Mutating a minibinder against a BON domain-containing protein

The target is a BON domain-containing protein from Geodermatophilus obscurus.

Target sequence: MSEMSTDRSPELGQYEIRLEGRLHSRWAAWFDGMSLTNESDGTTVLSGPVVDQAALHGLLQKVRDAGLPLISVAQVDPPRPMCPAPSLADPSTHTGRST

Starting binder: SSRFRFIVKGDTLELTYIYTDKDGNTYVLTGTGKLDPDDGKYHITFKLEKYDKDGELLREKTRELVSDSKNPFDIFFLMMRAIKALLDAAQ

In silico complex, binder last:
Amino acid sequence: MSEMSTDRSPELGQYEIRLEGRLHSRWAAWFDGMSLTNESDGTTVLSGPVVDQAALHGLLQKVRDAGLPLISVAQVDPPRPMCPAPSLADPSTHTGRST
Amino acid sequence: SSRFRFIVKGDTLELTYIYTDKDGNTYVLTGTGKLDPDDGKYHITFKLEKYDKDGELLREKTRELVSDSKNPFDIFFLMMRAIKALLDAAQ
């Protein structure tokens, strides 16, 4: 049992995988929760959540088995309930004026 | 949090990876691969920059790889392994 791989990969997020060529919509069930879109330019886009790097790896192996050339893989930001979250507010509040 | 993009554009591969750890260090990794017409292999250059929470550059490292495969899936997996190795070395 060799668990040397550190699971520090991209966090849970939305991914978009673009392939050259078209896949029949029946393939969508094979990709477990990914949305499959055939675009008019002759490409296929898979999009959806991926929970960790092992799931991404398994997903891309399934994509390879579909036989279409890979165009891109991207992690995209999912919609957020509060887009202007004060992501850096904590450092600035105490840095501004603490004794 | 993290941001990742890998794009295949003809004979060029582009990769961007940005990761911020729990201590606030930001890792900016950029990669470019080009198909060399002389040997028919992709030659890939990665650059990693590590910044602390205040934006100070702590570390910079460049790594070069050559892929024996022209298959973009194989190159993607190679790049993902290289990203892991660079991140581990920069910690």
């Amino acid at each position: 049992m060799s668990e040397m791989s550190t699971d520090r990969s991209p966090e849970l997020g939305q991914y978009e995988i673009r392939l050259e060529g078209r896949l029949h919509s029946r393939w969508a069930a094979w990709f477990d929760g990914m949305s499959l879109t055939n675009e008019s330019d002759g490409t296929t886009v898979l999009s959806g959540p991926v929970v960790d790097q092992a799931a991404l790896h398994g997903l891309l192996q399934k994509v390879r088995d579909a036989g279409l050339p890979l165009i891109s893989v991207a992690q995209v930001d999912p919609p957020r309930p509060m887009c202007p979250a004060p992501s850096l507010a904590d450092p600035s509040t105490h840095t501004g004026r603490s004794t | 949090s993290s941001r990742f993009r890998f794009i295949v554009k003809g004979d060029t591969l582009e990769l961007t990876y940005i990761y911020t750890d729990k201590d606030g260090n930001t890792y900016v990794l950029t990669g470019t691969g080009k198909l060399d017409p002389d040997d028919g292999k992709y030659h890939i250059t990665f650059k990693l920059e590590k910044y602390d929470k205040d934006g100070e550059l702590l570390r910079e490292k460049t790594r070069e790889l050559v892929s024996d495969s022209k298959n973009p899936f194989d190159i993607f997996f190679l790049m993902m392994r290289a990203i892991k190795a660079l991140l581990d070395a920069a910690q």

All structures and binding changes described here are computed by a model, not measured.

Variant 1. The starting binder is our first template, the best design so far, and receives P72→Y and D74→W in its helix. P72 grazes target L70, and D74 forms a salt bridge with target R64. Predicted recognition of the target is poorer than in the template. No reliable pose emerges; either added bulk or the lost charge could be responsible.

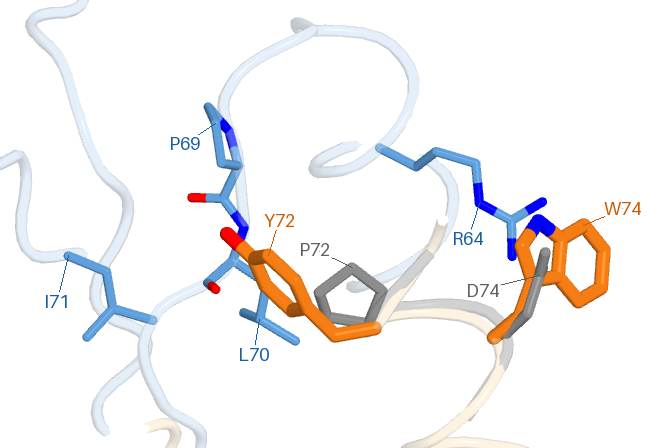
P72→Y and D74→W overlaid on the template's pose near target R64 and L70, with old side chains gray, new ones orange and target residues blue. The close-ups each come from a single predicted structure, whose polar contacts are dashed; the text goes by what most predictions agree on, which may be fewer bonds.

Variant 2. F76→Y adds a hydroxyl to a helix residue lying against target L60 and V73. The mutation is predicted to strengthen binding, and this variant becomes the template. The pose shifts, and Y76 keeps L60 but leaves V73, which does not itself explain the gain.

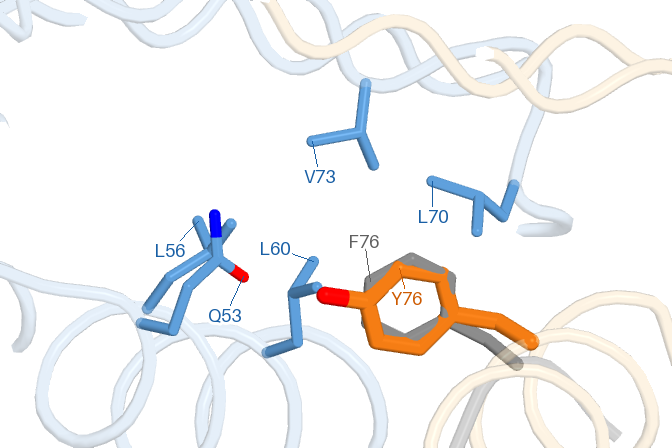
F76→Y among target L56, L60 and V73.

Variant 3. F4→A removes a first-strand ring resting on target V73, at a residue whose backbone hydrogen-bonds to that of target Q75. Relative to the template, it seems to strongly disfavor the modelled complex. The backbone bond survives, but the V73 contact goes, as does that of binder R5 with target A74. New contacts from binder V8 and F73 to target L70 and L60, respectively, apparently cannot replace the ring's hydrophobic packing.

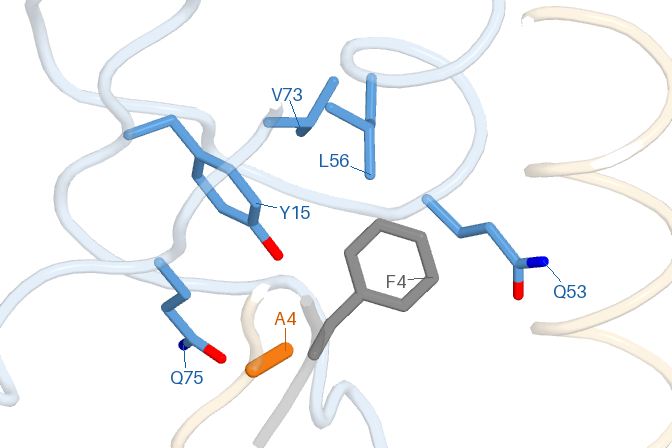
F4→A near target Y15, V73 and Q75.

Variant 4. F77→L alters a helix residue nestled against target H57, L60 and Q61. Here's the takeaway: predicted binding deteriorates sharply. The model cannot place this binder with confidence. Leucine is hydrophobic too, so the ring's size and flat shape probably matter.

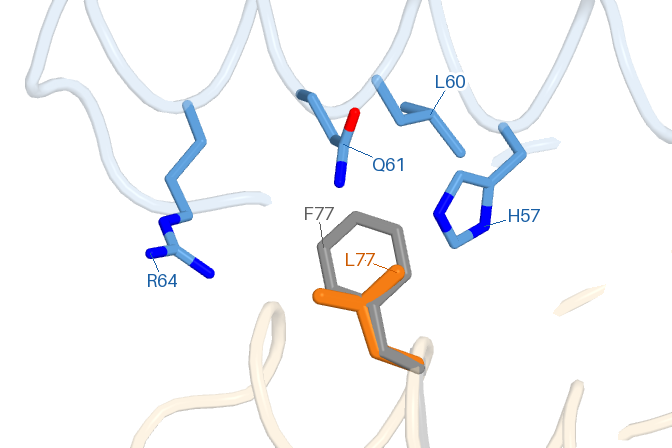
F77→L overlaid on the template's pose beside target H57, L60 and Q61.

Variant 5. F77→Y instead adds a hydroxyl to the ring facing target H57, L60 and Q61. With it, the computed association seems to deteriorate greatly. The pose shifts, Y77 retains only H57, and binder K84 comes near target R8, another positive charge. This patch may have no good place for a polar tip.

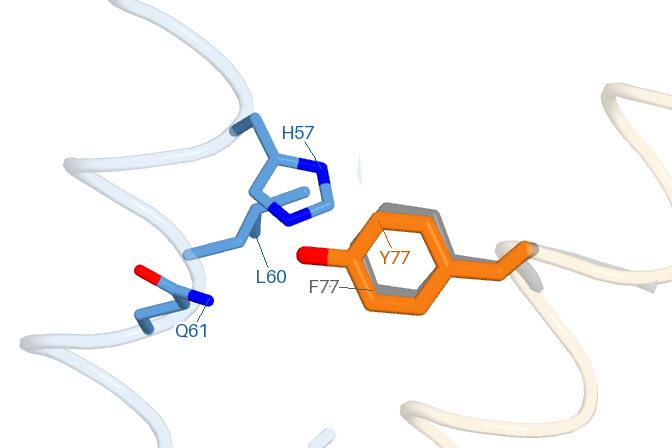
F77→Y near target H57, L60 and Q61, with the template overlaid on the new pose.

Variant 6. P72→F enlarges a helix residue that sits against target L70 in this template. Predicted recognition is far poorer than the template's. No dependable pose results. Together with variant 1, this suggests little room for an aromatic ring here, or a need for proline's rigid backbone.

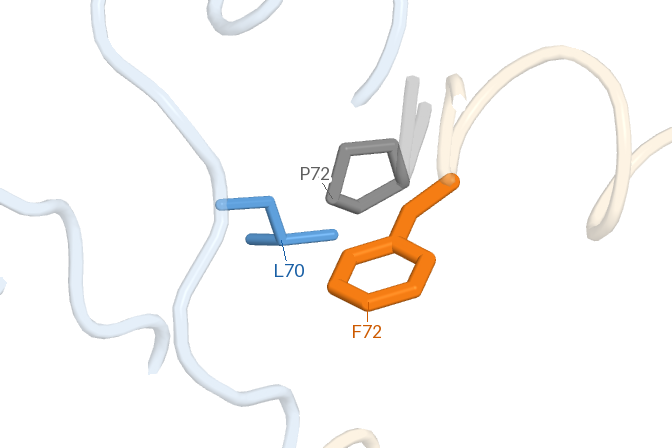
P72→F beside target L70.

Variant 7. F4→H and F6→M change the first strand, while Y76→F reverts the helix. The old side chains touch target V73, L70 and L60, respectively, and F4 and F6 also bond to the target's backbone. The combination is predicted to weaken binding severely. Its pose is uncertain and the effects are inseparable, though it both removes hydrophobic rings from the strand and undoes an earlier gain.

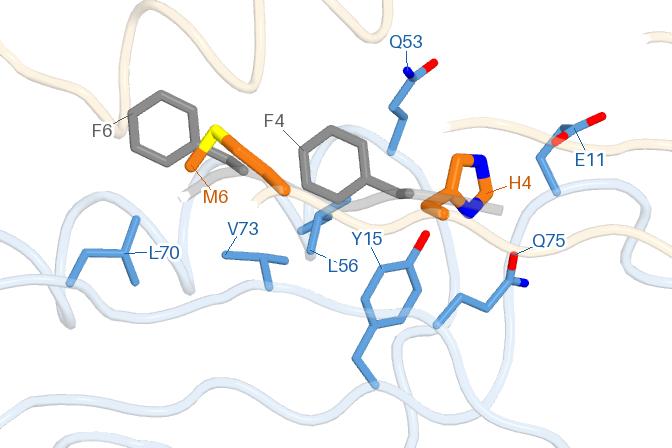
F4→H and F6→M near target Y15, L70, V73 and Q75.

Variant 8. V8→L accompanies F73→H. Strand residue V8 meets target I71 through packing and a backbone hydrogen bond, while helix residue F73 lies against target V63, R64 and L70. The pair seems to strongly disfavor complex formation in the model. There is no trustworthy pose. Polar histidine may suit this largely nonpolar patch poorly, but the longer leucine could also contribute.

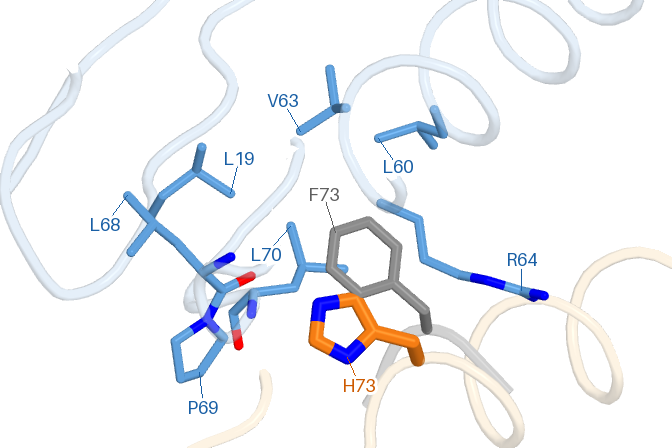
F73→H overlaid on the template's pose among target V63, R64 and L70.

Variant 9. R5→H changes the first-strand residue lying on target A74. The takeaway is that predicted binding improves, so H5 joins the template. The A74 contact persists; a shorter, mostly neutral side chain may be a better neighbor for alanine's methyl group.

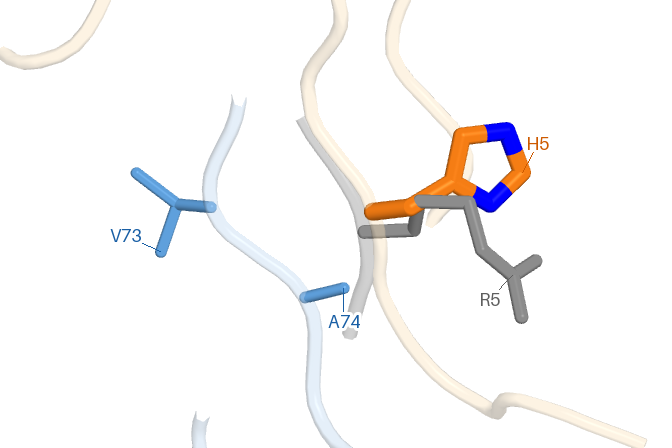
R5→H beside target V73 and A74.

Variant 10. H5→K puts lysine at that same contact with target A74. With it, the modelled association seems to deteriorate, and H5 stays. Lysine still reaches A74. Since both lysine and arginine trail histidine, a long, positively charged side chain is plausibly the drawback.

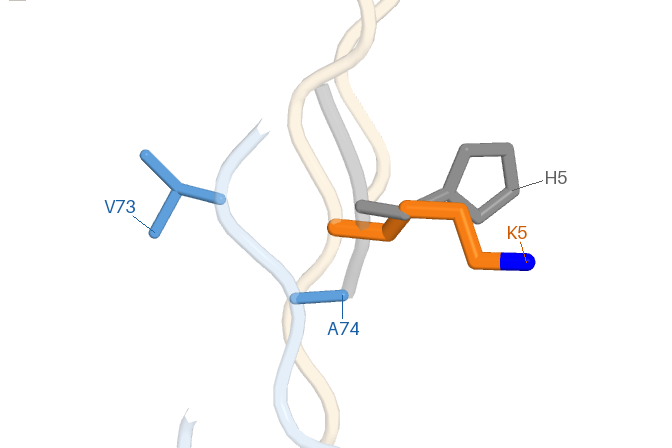
H5→K beside target V73 and A74.

Variant 11. R3→Y replaces a first-strand residue that only brushes target Q75. In this variant, predicted recognition is poorer than in the template. Y3 likewise skims Q75, the pose shifts, and binder I7 gains contact with target S72. These contacts do not explain the loss.

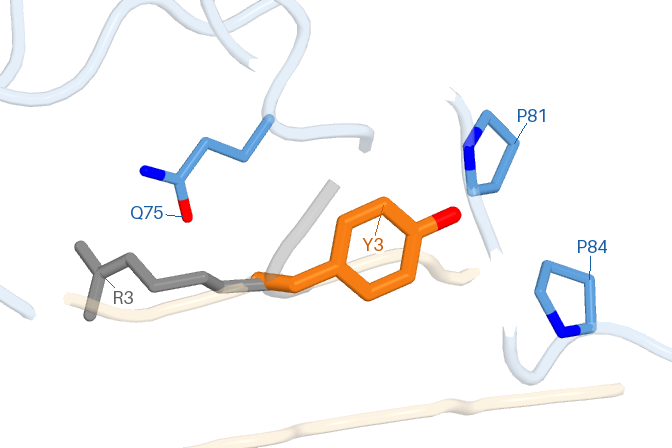
R3→Y near target Q75, P81 and P84, with the template overlaid on the new pose.

Variant 12. S2→N, F46→S and K84→I alter a loop, the fourth strand and the helix. S2 grazes target Q75; the others have no lasting target contact. The set is predicted to strengthen binding and is carried forward. N2 lightly touches target E11 and Q75, I84 brushes target Q53, and binder I7 settles against target S72. No single mutation can be credited.

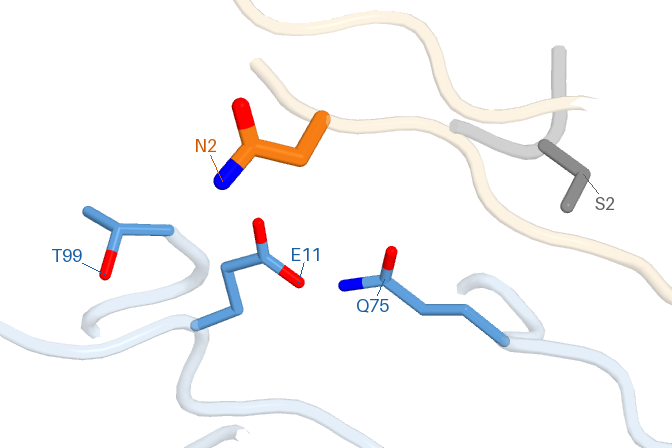
S2→N near target E11 and Q75, with the previous template overlaid on the new pose.

Variant 13. F6→H changes a strand residue that leans on target L70 and pairs its backbone with target V73. Relative to the template, it seems to disfavor the predicted complex heavily. The pose is unresolved, but a smaller, polar ring probably covers the leucine less well.

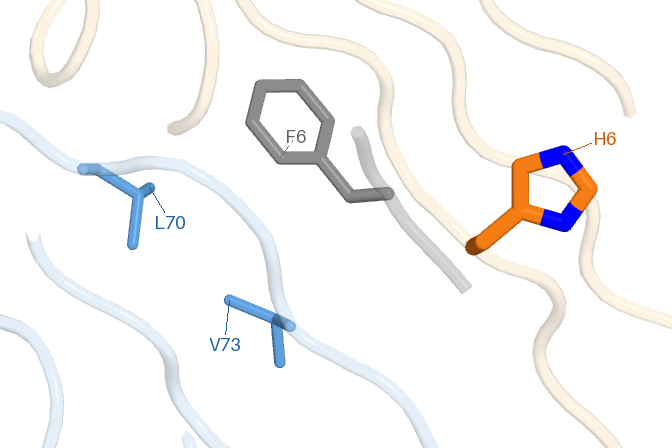
F6→H overlaid on the template's pose beside target L70 and V73.

Variant 14. Y19→T and K34→R fall in the second and third strands, at residues without consistent target contact. Here, predicted binding holds about steady, and the template is unchanged. The pose shifts, yet neither new residue engages the target, which may be why little changes.

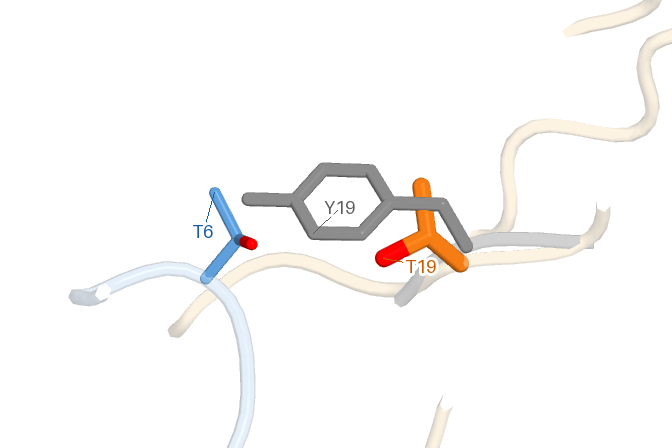
Y19→T and target T6, with the template overlaid on the new pose.

Variant 15. H5→L, at the contact with target A74, is paired with Y19→T, which lies off the interface. With both, the computed association seems to improve, giving a new template. L5 keeps A74, T19 remains uninvolved, and binder F4 gains target Q53. A nonpolar leucine fits the trend at position 5, and Y19→T was part of a neutral pair in variant 14, but neither mutation is tested alone.

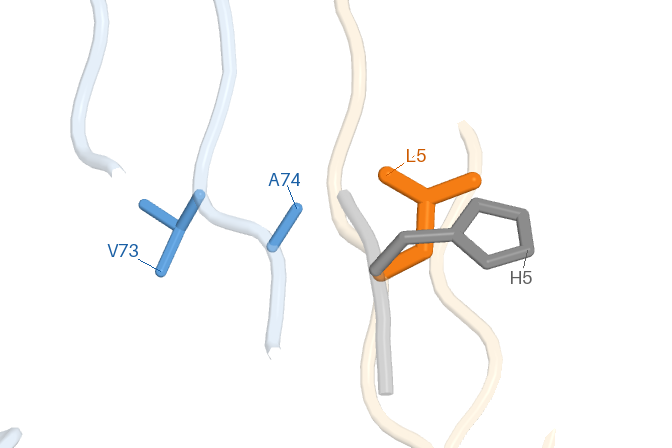
H5→L beside target V73 and A74.

Variant 16. N2→Q, F6→Y and P72→H span loop, strand and helix. N2 skims target Q75, P72 skims target L70, and F6 rests on L70 while bonding to the backbone of target V73. Predicted recognition is far poorer than in the template. Y6 keeps those interactions and adds packing against V73, but H72 makes no steady contact and binder F4 loses target Q53. The cause is unclear, although every variant altering position 6 or 72 fares poorly.

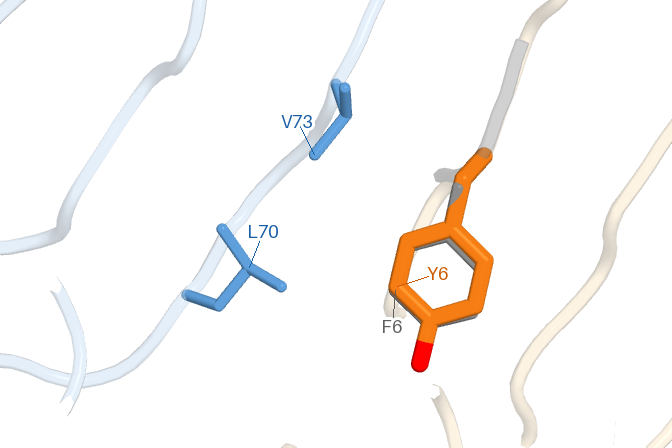
F6→Y beside target L70 and V73.

The best design is variant 15, predicted to bind far better than the start, with a confidently modelled interface. It carries S2→N, R5→L, Y19→T, F46→S, F76→Y and K84→I.

Final binder: SNRFLFIVKGDTLELTYITTDKDGNTYVLTGTGKLDPDDGKYHITSKLEKYDKDGELLREKTRELVSDSKNPFDIYFLMMRAIIALLDAAQ

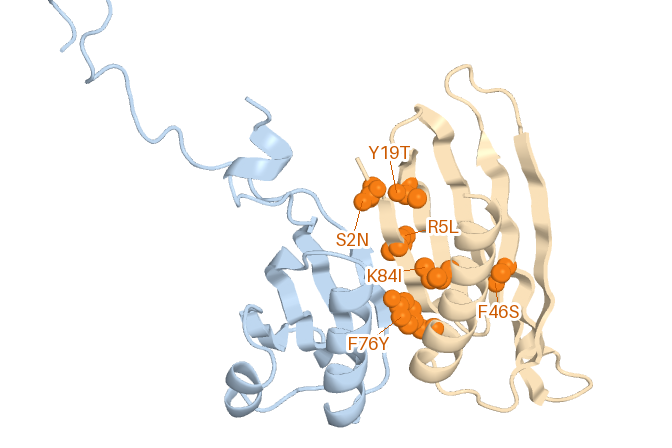
The final complex, with the target pale blue, the binder pale orange and side chains that differ from the start as orange spheres.

For this target, the predictions favor a binder strand whose positions 4, 6 and 8 pair with the backbone of target Q75, V73 and I71. They favor phenylalanine at binder position 4, against target Y15, Q53, L56 and V73, and at 6, against target L70. Between them, an uncharged side chain such as leucine or histidine appears to suit target A74.

On the binder's helix, the favored arrangement has F73 against target L19, V63, R64 and L70, acidic D74 bridging to target R64, Y76 on target L60, and F77 against target H57, L60, Q61 and R64. Positions 73 and 74 are changed only in combinations, so their needs are less certain. The predictions argue against shrinking F4, histidine at 6, long positive side chains at 5, aromatic replacements for P72, and leucine or tyrosine at 77. Judge each ring by its surroundings: the hydroxyl that improves predicted binding at 76 greatly weakens it one residue along.